Editing a minibinder against an MPN domain-containing protein

Target, an MPN domain-containing protein from Gammaproteobacteria: MAFTSTQAARDWLKLKMAGLEREEFIVLYLNQQNQLIAHETLFTGTINSTEVHPREVVKRALYFNAAAVIIAHNHPSGDPTPSQADKTITLRLMQALALVDIHLLDHLVVGGMEIVSFAERGWL

Starting binder, 71 residues: NEEAEEARQAALERALQNAVRHIRRRIRTEGVSGETVARFVRFLIVIFADLPPDPLQEGIREVREAYAEAQ

The predicted pose of the binder on its target:
């Protein structure tokens, strides 16, 4: 499966995350051709705490030998608007992954049938 | 198999060397606090715990040396 664009990732994530009753935080691990090599749900529950730990994402990305990652989570409310916590964790993850030369391509927030992309908003 | 595991180990050591290089560059070009250096050291310890101790300890020493030089 190749995720050579954010549109392919968005379509896949809508199918996977639409209708979830709890917040889930998912990482997509990509090779140098931006093809999906693995995915994991790393956390379930409210993301505005410190429950998402950048070092854990880095360890898993290295385990899969990823060149890039896409992160995603859902808002069960149906509102895809990122919170300040979402923005803060995105920056922390980007900085941590960059230390090991792994590119954070995007953070996608899924709210019902809608997705907000950090990359499209210029926040990455 | 042993060749695949050896390649994985080598990739982790390369990632460690890259991380140390990036951290030292940030220390030299940005005014980092001792607390920030401690966070970098913890990052290295947690991420690279599965490597033999010698490369990890050398990397930590290099980071601390860069901080000392920037003072």
């Amino acid at each position: 499966m190749a995720f050579t664009s954010t549109q392919a990732a968005r379509d896949w994530l809508k199918l996977k995350m639409a209708g979830l009753e709890r917040e889930e935080f998912i990482v997509l691990y990509l090779n140098q051709q931006n093809q999906l090599i693995a995915h994991e749900t790393l956390f379930t529950g409210t993301i505005n705490s410190t429950e998402v730990h950048p070092r854990e994402v880095v360890k898993r990305a290295l385990y899969f030998n990823a060149a890039a990652v896409i992160i995603a989570h859902n808002h069960p409310s149906g509102d895809p608007t990122p919170s300040q916590a979402d923005k803060t964790i995105t920056l922390r993850l980007m900085q941590a992954l960059a230390l090991v030369d792994i590119h954070l391509l995007d953070h996608l927030v899924v709210g019902g049938m809608e997705i907000v992309s950090f990359a499209e908003r210029g926040w990455l | 198999n042993e060749e695949a595991e050896e390649a994985r180990q080598a990739a982790l050591e390369r990632a460690l060397q890259n991380a140390v290089r990036h951290i030292r560059r940030r220390i030299r070009t940005e005014g980092v606090s001792g607390e920030t250096v401690a966070r970098f050291v913890r990052f290295l310890i947690v991420i690279f715990a599965d490597l033999p101790p010698d490369p990890l300890q050398e990397g930590i020493r290099e980071v601390r040396e860069a901080y000392a030089e920037a003072q």

The site is largely helical. The target offers hydrophobic side chains at V58, L62, L99 and V100, along with R55, K59, Y63 and the loop residue D101. From binder helix 1, R8 lies against target Y63, L12 against target L62, and H22 and I23 against target L99, while N18 and H22 hydrogen bond to target D101. Binder helix 2 contributes F43, V46 and I47.

All structures here are predicted, and the binding outcomes are computed from them rather than measured. Every edit is in the binder, and each variant is compared with the parent, the best design so far.

1. The predicted binding call for F48M is no change. In helix 2, F48 only grazes target L62 and V100. Methionine keeps the light touch on L62, and binder I47 now also rests against that residue. Another hydrophobic side chain seems able to serve here, but the edit is not carried forward.

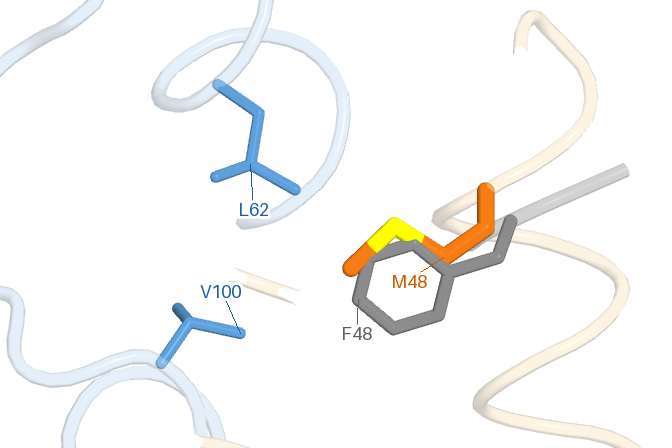
F48M beside target L62 and V100, with the old side chain gray, the new one orange and target residues blue. Each close-up shows one of several predicted models, with close polar atoms joined by dashes; the description keeps to bonds found in a majority of the models.

2. Where F43I and V46Q are made, predicted affinity falls sharply. In the parent, F43 spans target R55, V58, L99 and V100, and V46 leans on target R55. The variant cannot be placed reliably on the target. A smaller side chain at 43 and a polar one at 46 could each weaken helix 2 packing.

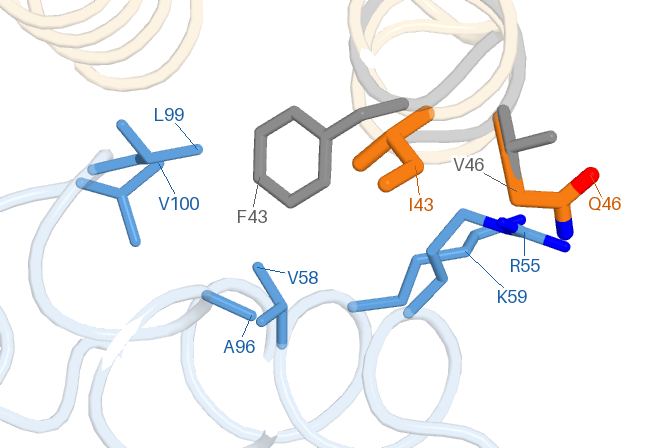
F43I and V46Q laid onto the parent's pose, near target R55, V58, L99 and V100.

3. The modelled interface after L12W and R42Y is plausibly much less stable. W12 keeps the leucine's contact with target L62 and adds target K59, and binder A15 also meets L62. Y42 loses the arginine's faint contact with target R55. These contacts, mostly gains, do not explain so large a loss.

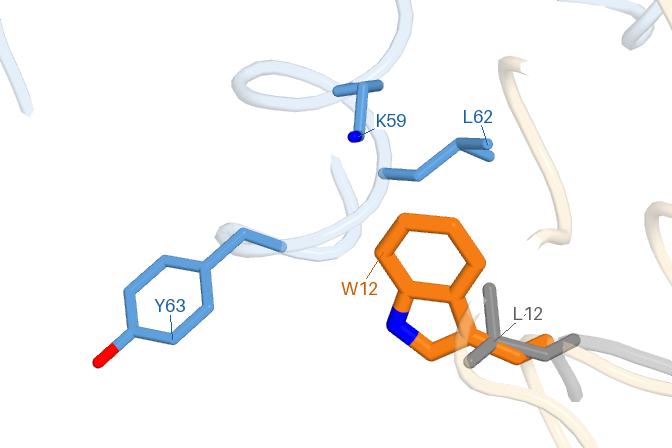
L12W with target K59, L62 and Y63.

4. The computed binding call for H22Y with F43D is a large loss. H22 normally lies against target L99 and hydrogen bonds to target D101, but the variant has no dependable pose to compare. Aspartate at 43 would put a charge against hydrophobic target residues, a likely cost, though the bulkier tyrosine may contribute.

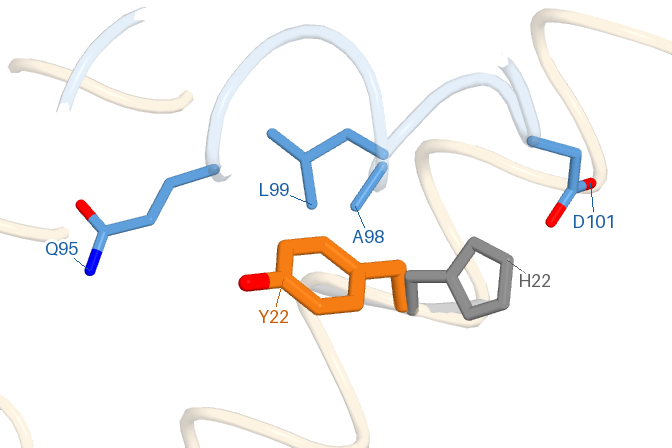
H22Y overlaid on the parent's pose, with target Q95, A98, L99 and D101.

5. With R26V and F40Q, expected affinity drops steeply. R26 in helix 1 and F40 in helix 2 each only brush target L99, yet the variant's placement becomes uncertain. Such light contacts hardly account for this. One possibility is that either residue helps hold the binder's helices in position.

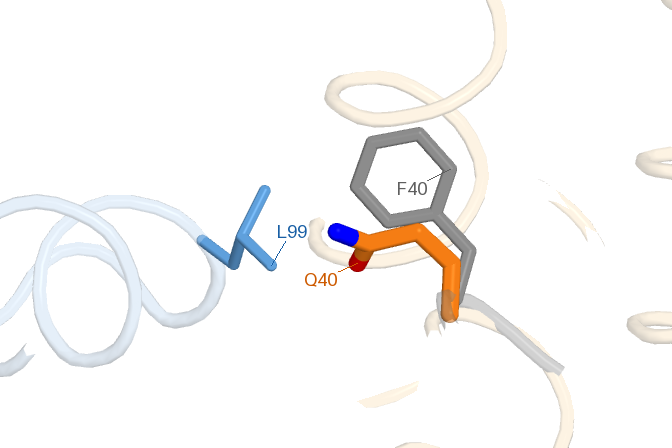
F40Q superimposed on the parent's pose, beside target L99.

6. After F43M, the predicted interface is plausibly far less stable. The ring's contacts with target R55, V58, L99 and V100 give way to no clear binding arrangement. Methionine is hydrophobic but slender and flexible, so this single edit suggests that shape matters at 43 as well as hydrophobicity.

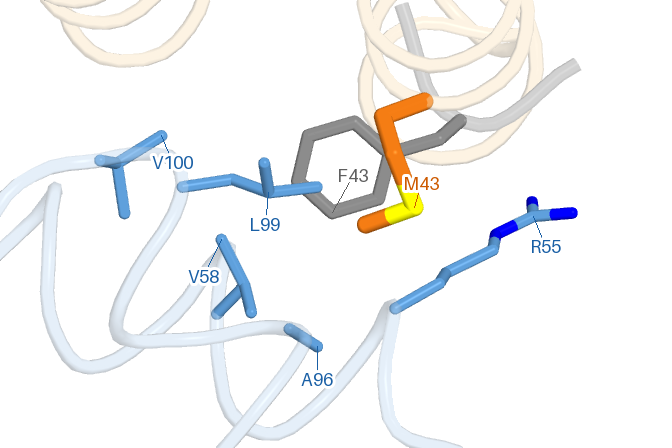
F43M among target R55, V58, A96, L99 and V100.

7. The binding prediction for F48D is a large loss. F48 makes only marginal contact with target L62 and V100, but with aspartate there is no trustworthy pose. Since methionine is tolerated, the position probably needs nonpolar bulk, perhaps for the binder's own packing.

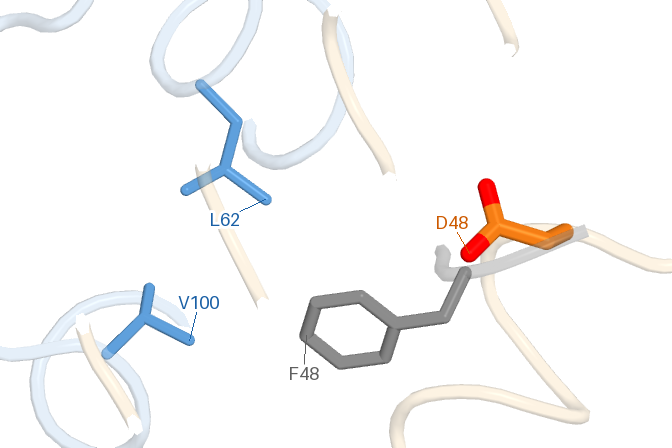
F48D next to target L62 and V100.

8. Where A19F is made, modelled affinity falls a long way. A19 in helix 1 shares a backbone-to-backbone hydrogen bond with target L99, and the variant finds no convincing fit. That bond requires the chains to approach closely, which likely leaves no room for a phenyl ring.

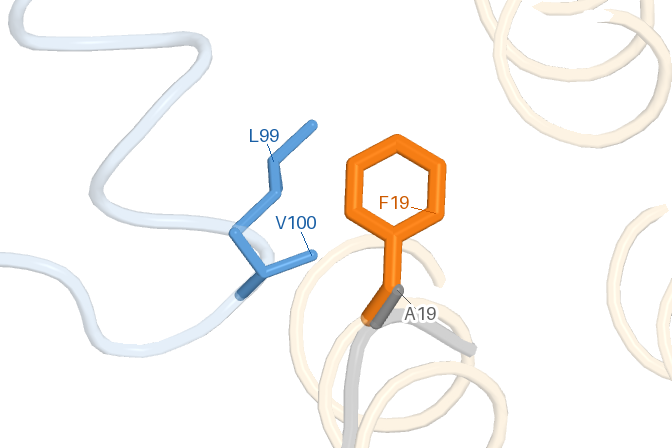
A19F laid onto the parent's pose, with target L99 and V100.

9. The computed interface after F43W is plausibly much less stable. Tryptophan still meets target R55 and L99 but loses target V58 and V100. A new salt bridge from binder R21 to target D101 does not make up the difference. The larger ring apparently cannot settle against the two valines as phenylalanine does.

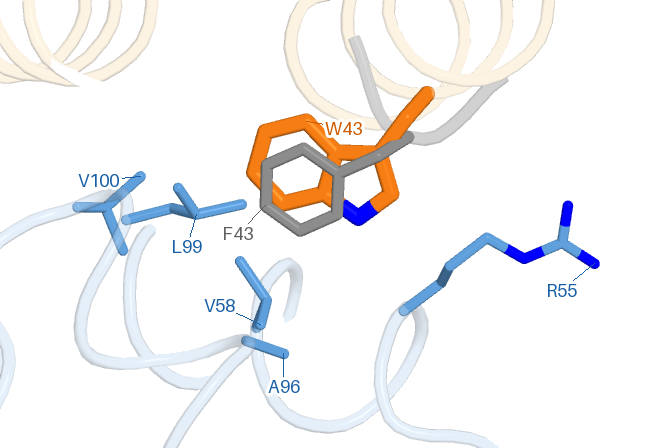
F43W with target R55, V58, A96, L99 and V100.

10. The predicted call for R42Q with F48N is a heavy loss. In the parent, R42 skims target R55, and F48 skims target L62 and V100. The variant's position is unresolved. A polar residue at 48 may hurt as aspartate does, although R42Q cannot be ruled out.

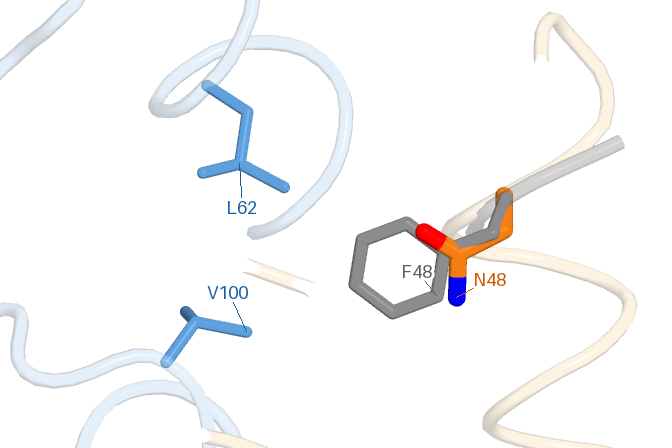
F48N overlaid on the parent's pose, near target L62 and V100.

11. With F43E, predicted affinity plunges. No reliable pose replaces the phenylalanine's packing. Glutamate could in principle pair with target R55, but burying a carboxylate against target V58, L99 and V100 probably costs more than such a pair would return.

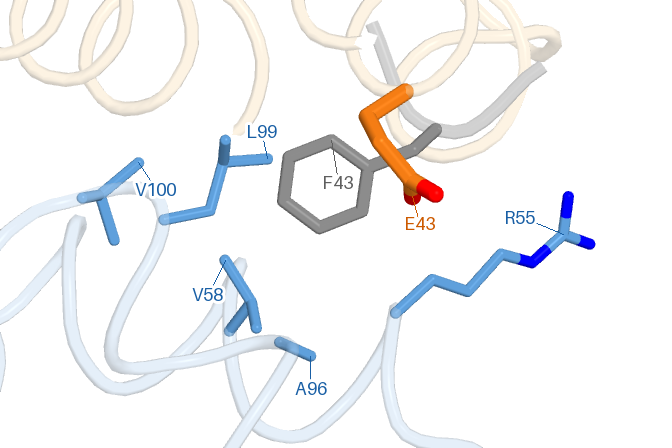
F43E alongside target R55, V58, A96, L99 and V100.

12. The modelled interface after A11I is plausibly more stable. A11 in helix 1 has no consistent contact with the target, whereas isoleucine rests against N65 in a target loop. The larger, branched side chain seems to span a gap that alanine leaves open. This variant becomes the parent.

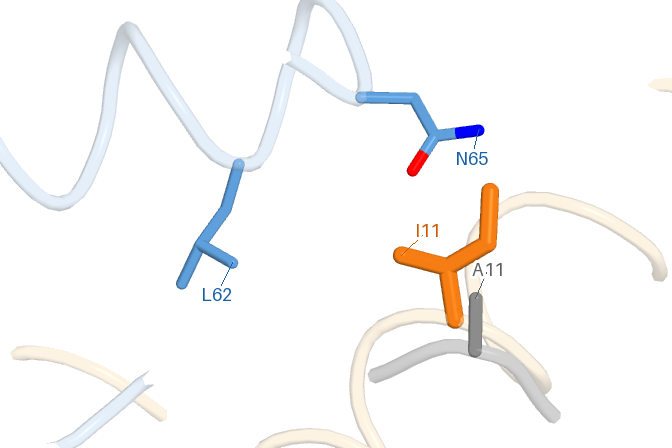
A11I with target L62 and N65.

13. The computed binding call for F40E is a large loss against the new parent. Both side chains only graze target L99, so the contacts do not explain it. A charge may be unwelcome beside that leucine, or the ring may support the binder's fold. Either role for a nonpolar residue also fits the variant containing F40Q.

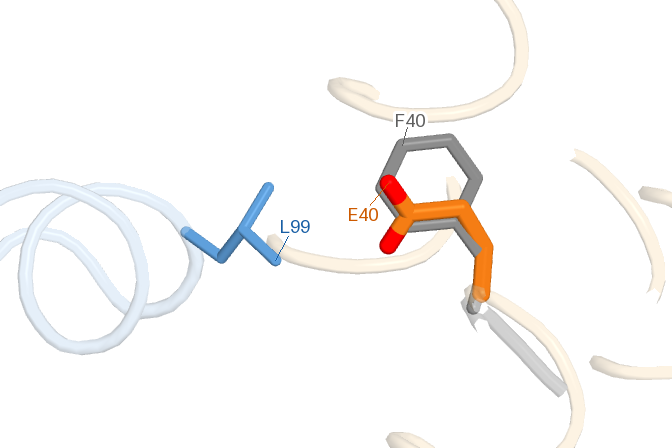
F40E beside target L99.

14. Where F43I and F48L are made, expected affinity drops sharply. In this parent, F43 sits against target V58 and L99, and F48 lightly touches target L62 and V100. The variant has no well-defined placement. The single edits at 43 make F43I the likelier cause, but neither edit is tested alone.

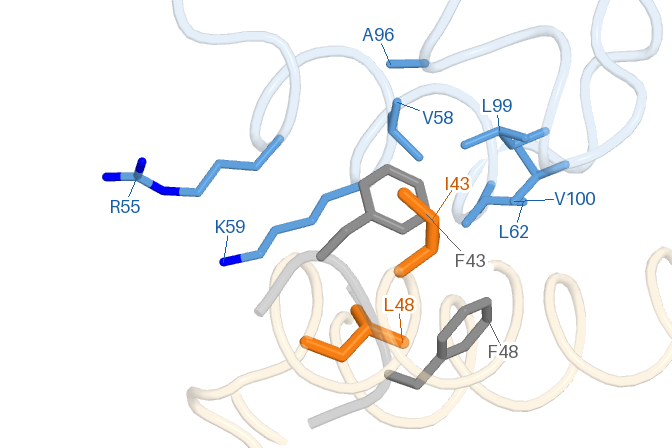
F43I and F48L with target residues including V58, L62, L99 and V100.

15. After N18S and H22N, the predicted interface is plausibly more stable. Both new side chains keep their hydrogen bonds to target D101. N22 gives up the histidine's packing against D101, stays against target L99, and adds hydrogen bonds to the backbone of target A98 and L99. Binder R21 also gains a salt bridge with D101, and binder F43 regains target V100. Smaller polar groups may let helix 1 fit more closely where the target's helix turns into a loop, though the credit belongs to the pair. This variant becomes the parent, with A11I retained.

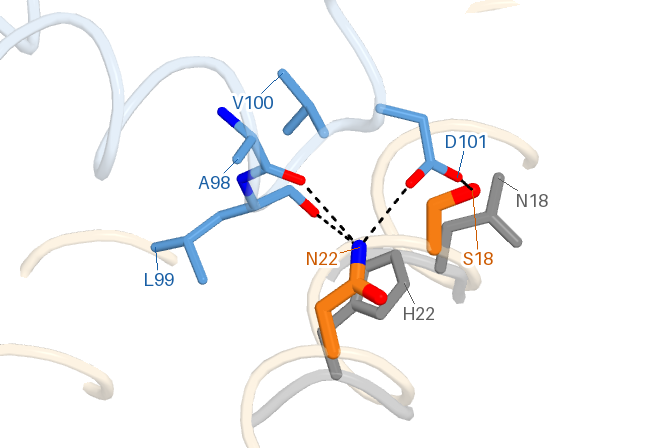
N18S and H22N with target A98, L99, V100 and D101.

16. The predicted binding call for R39E is no change. R39 in helix 2 makes no lasting target contact, and glutamate only just reaches target R55. The opposite charges may be too loosely paired, or too exposed to water, to help. The parent stays.

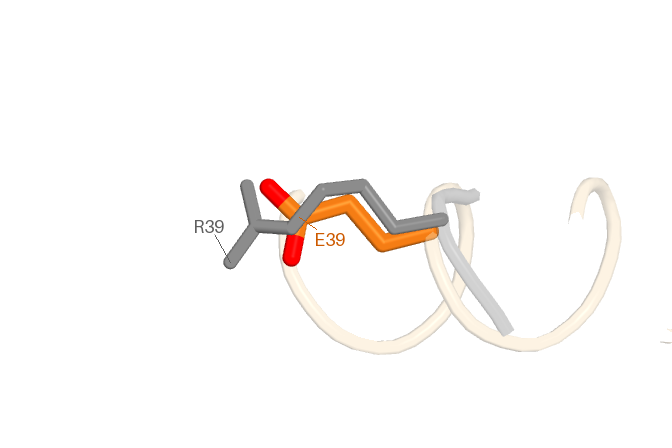
R39E, with no target residue near enough to be drawn.

17. With A15W and I47Y, computed affinity falls steeply. In the parent, A15 sits against target L62, and I47 against target R55, V58 and K59. The variant cannot be positioned with confidence. Both edits add large rings where the surfaces already meet, so crowding at either is a reasonable guess.

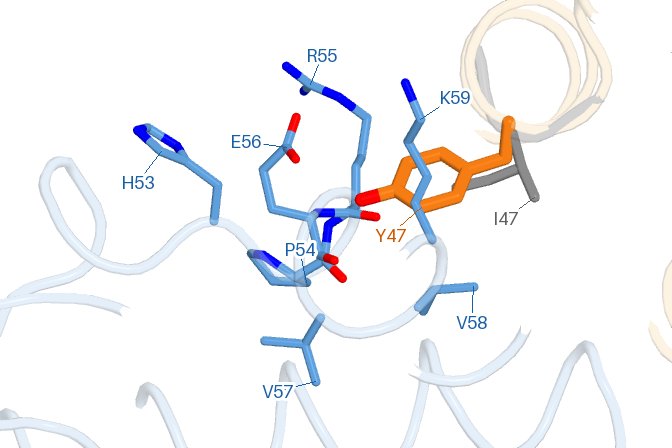
I47Y laid onto the parent's pose, with target residues including R55, V58 and K59.

The best design carries A11I, N18S and H22N. Its interface is modelled with confidence, and it is predicted to bind better than the start.

Final sequence: NEEAEEARQAILERALQSAVRNIRRRIRTEGVSGETVARFVRFLIVIFADLPPDPLQEGIREVREAYAEAQ

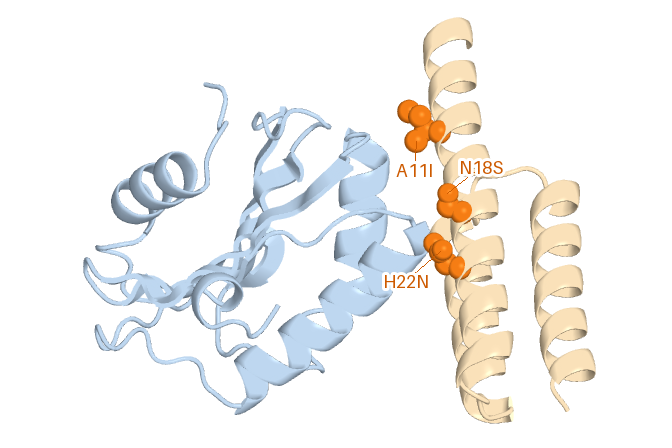
The whole final complex, with the target pale blue, the binder pale orange and the side chains changed from the start as orange spheres.

The predictions favor a binder that covers target V58, L62, L99 and V100 with closely fitted nonpolar side chains. On helix 2, that means phenylalanine at 43, where methionine, tryptophan and glutamate each fare far worse. Binder V46 and I47 extend the packing to target R55, though neither is edited alone. Positions 40 and 48 are best kept hydrophobic, with phenylalanine or methionine serving at 48.

On helix 1, the predictions favor isoleucine at 11 to reach target N65, and a small residue at 19 beside the backbone of target L99. Binder L12 and A15 cover target L62, and I23 lies against target L99. Around target D101 they favor compact hydrogen-bonding side chains, S18 and N22 together, supported by the salt bridge from R21. The changes to avoid are acidic residues at 40, 43 or 48, a large ring at 19, and the paired enlargements at 15 and 47 or at 12 and 42.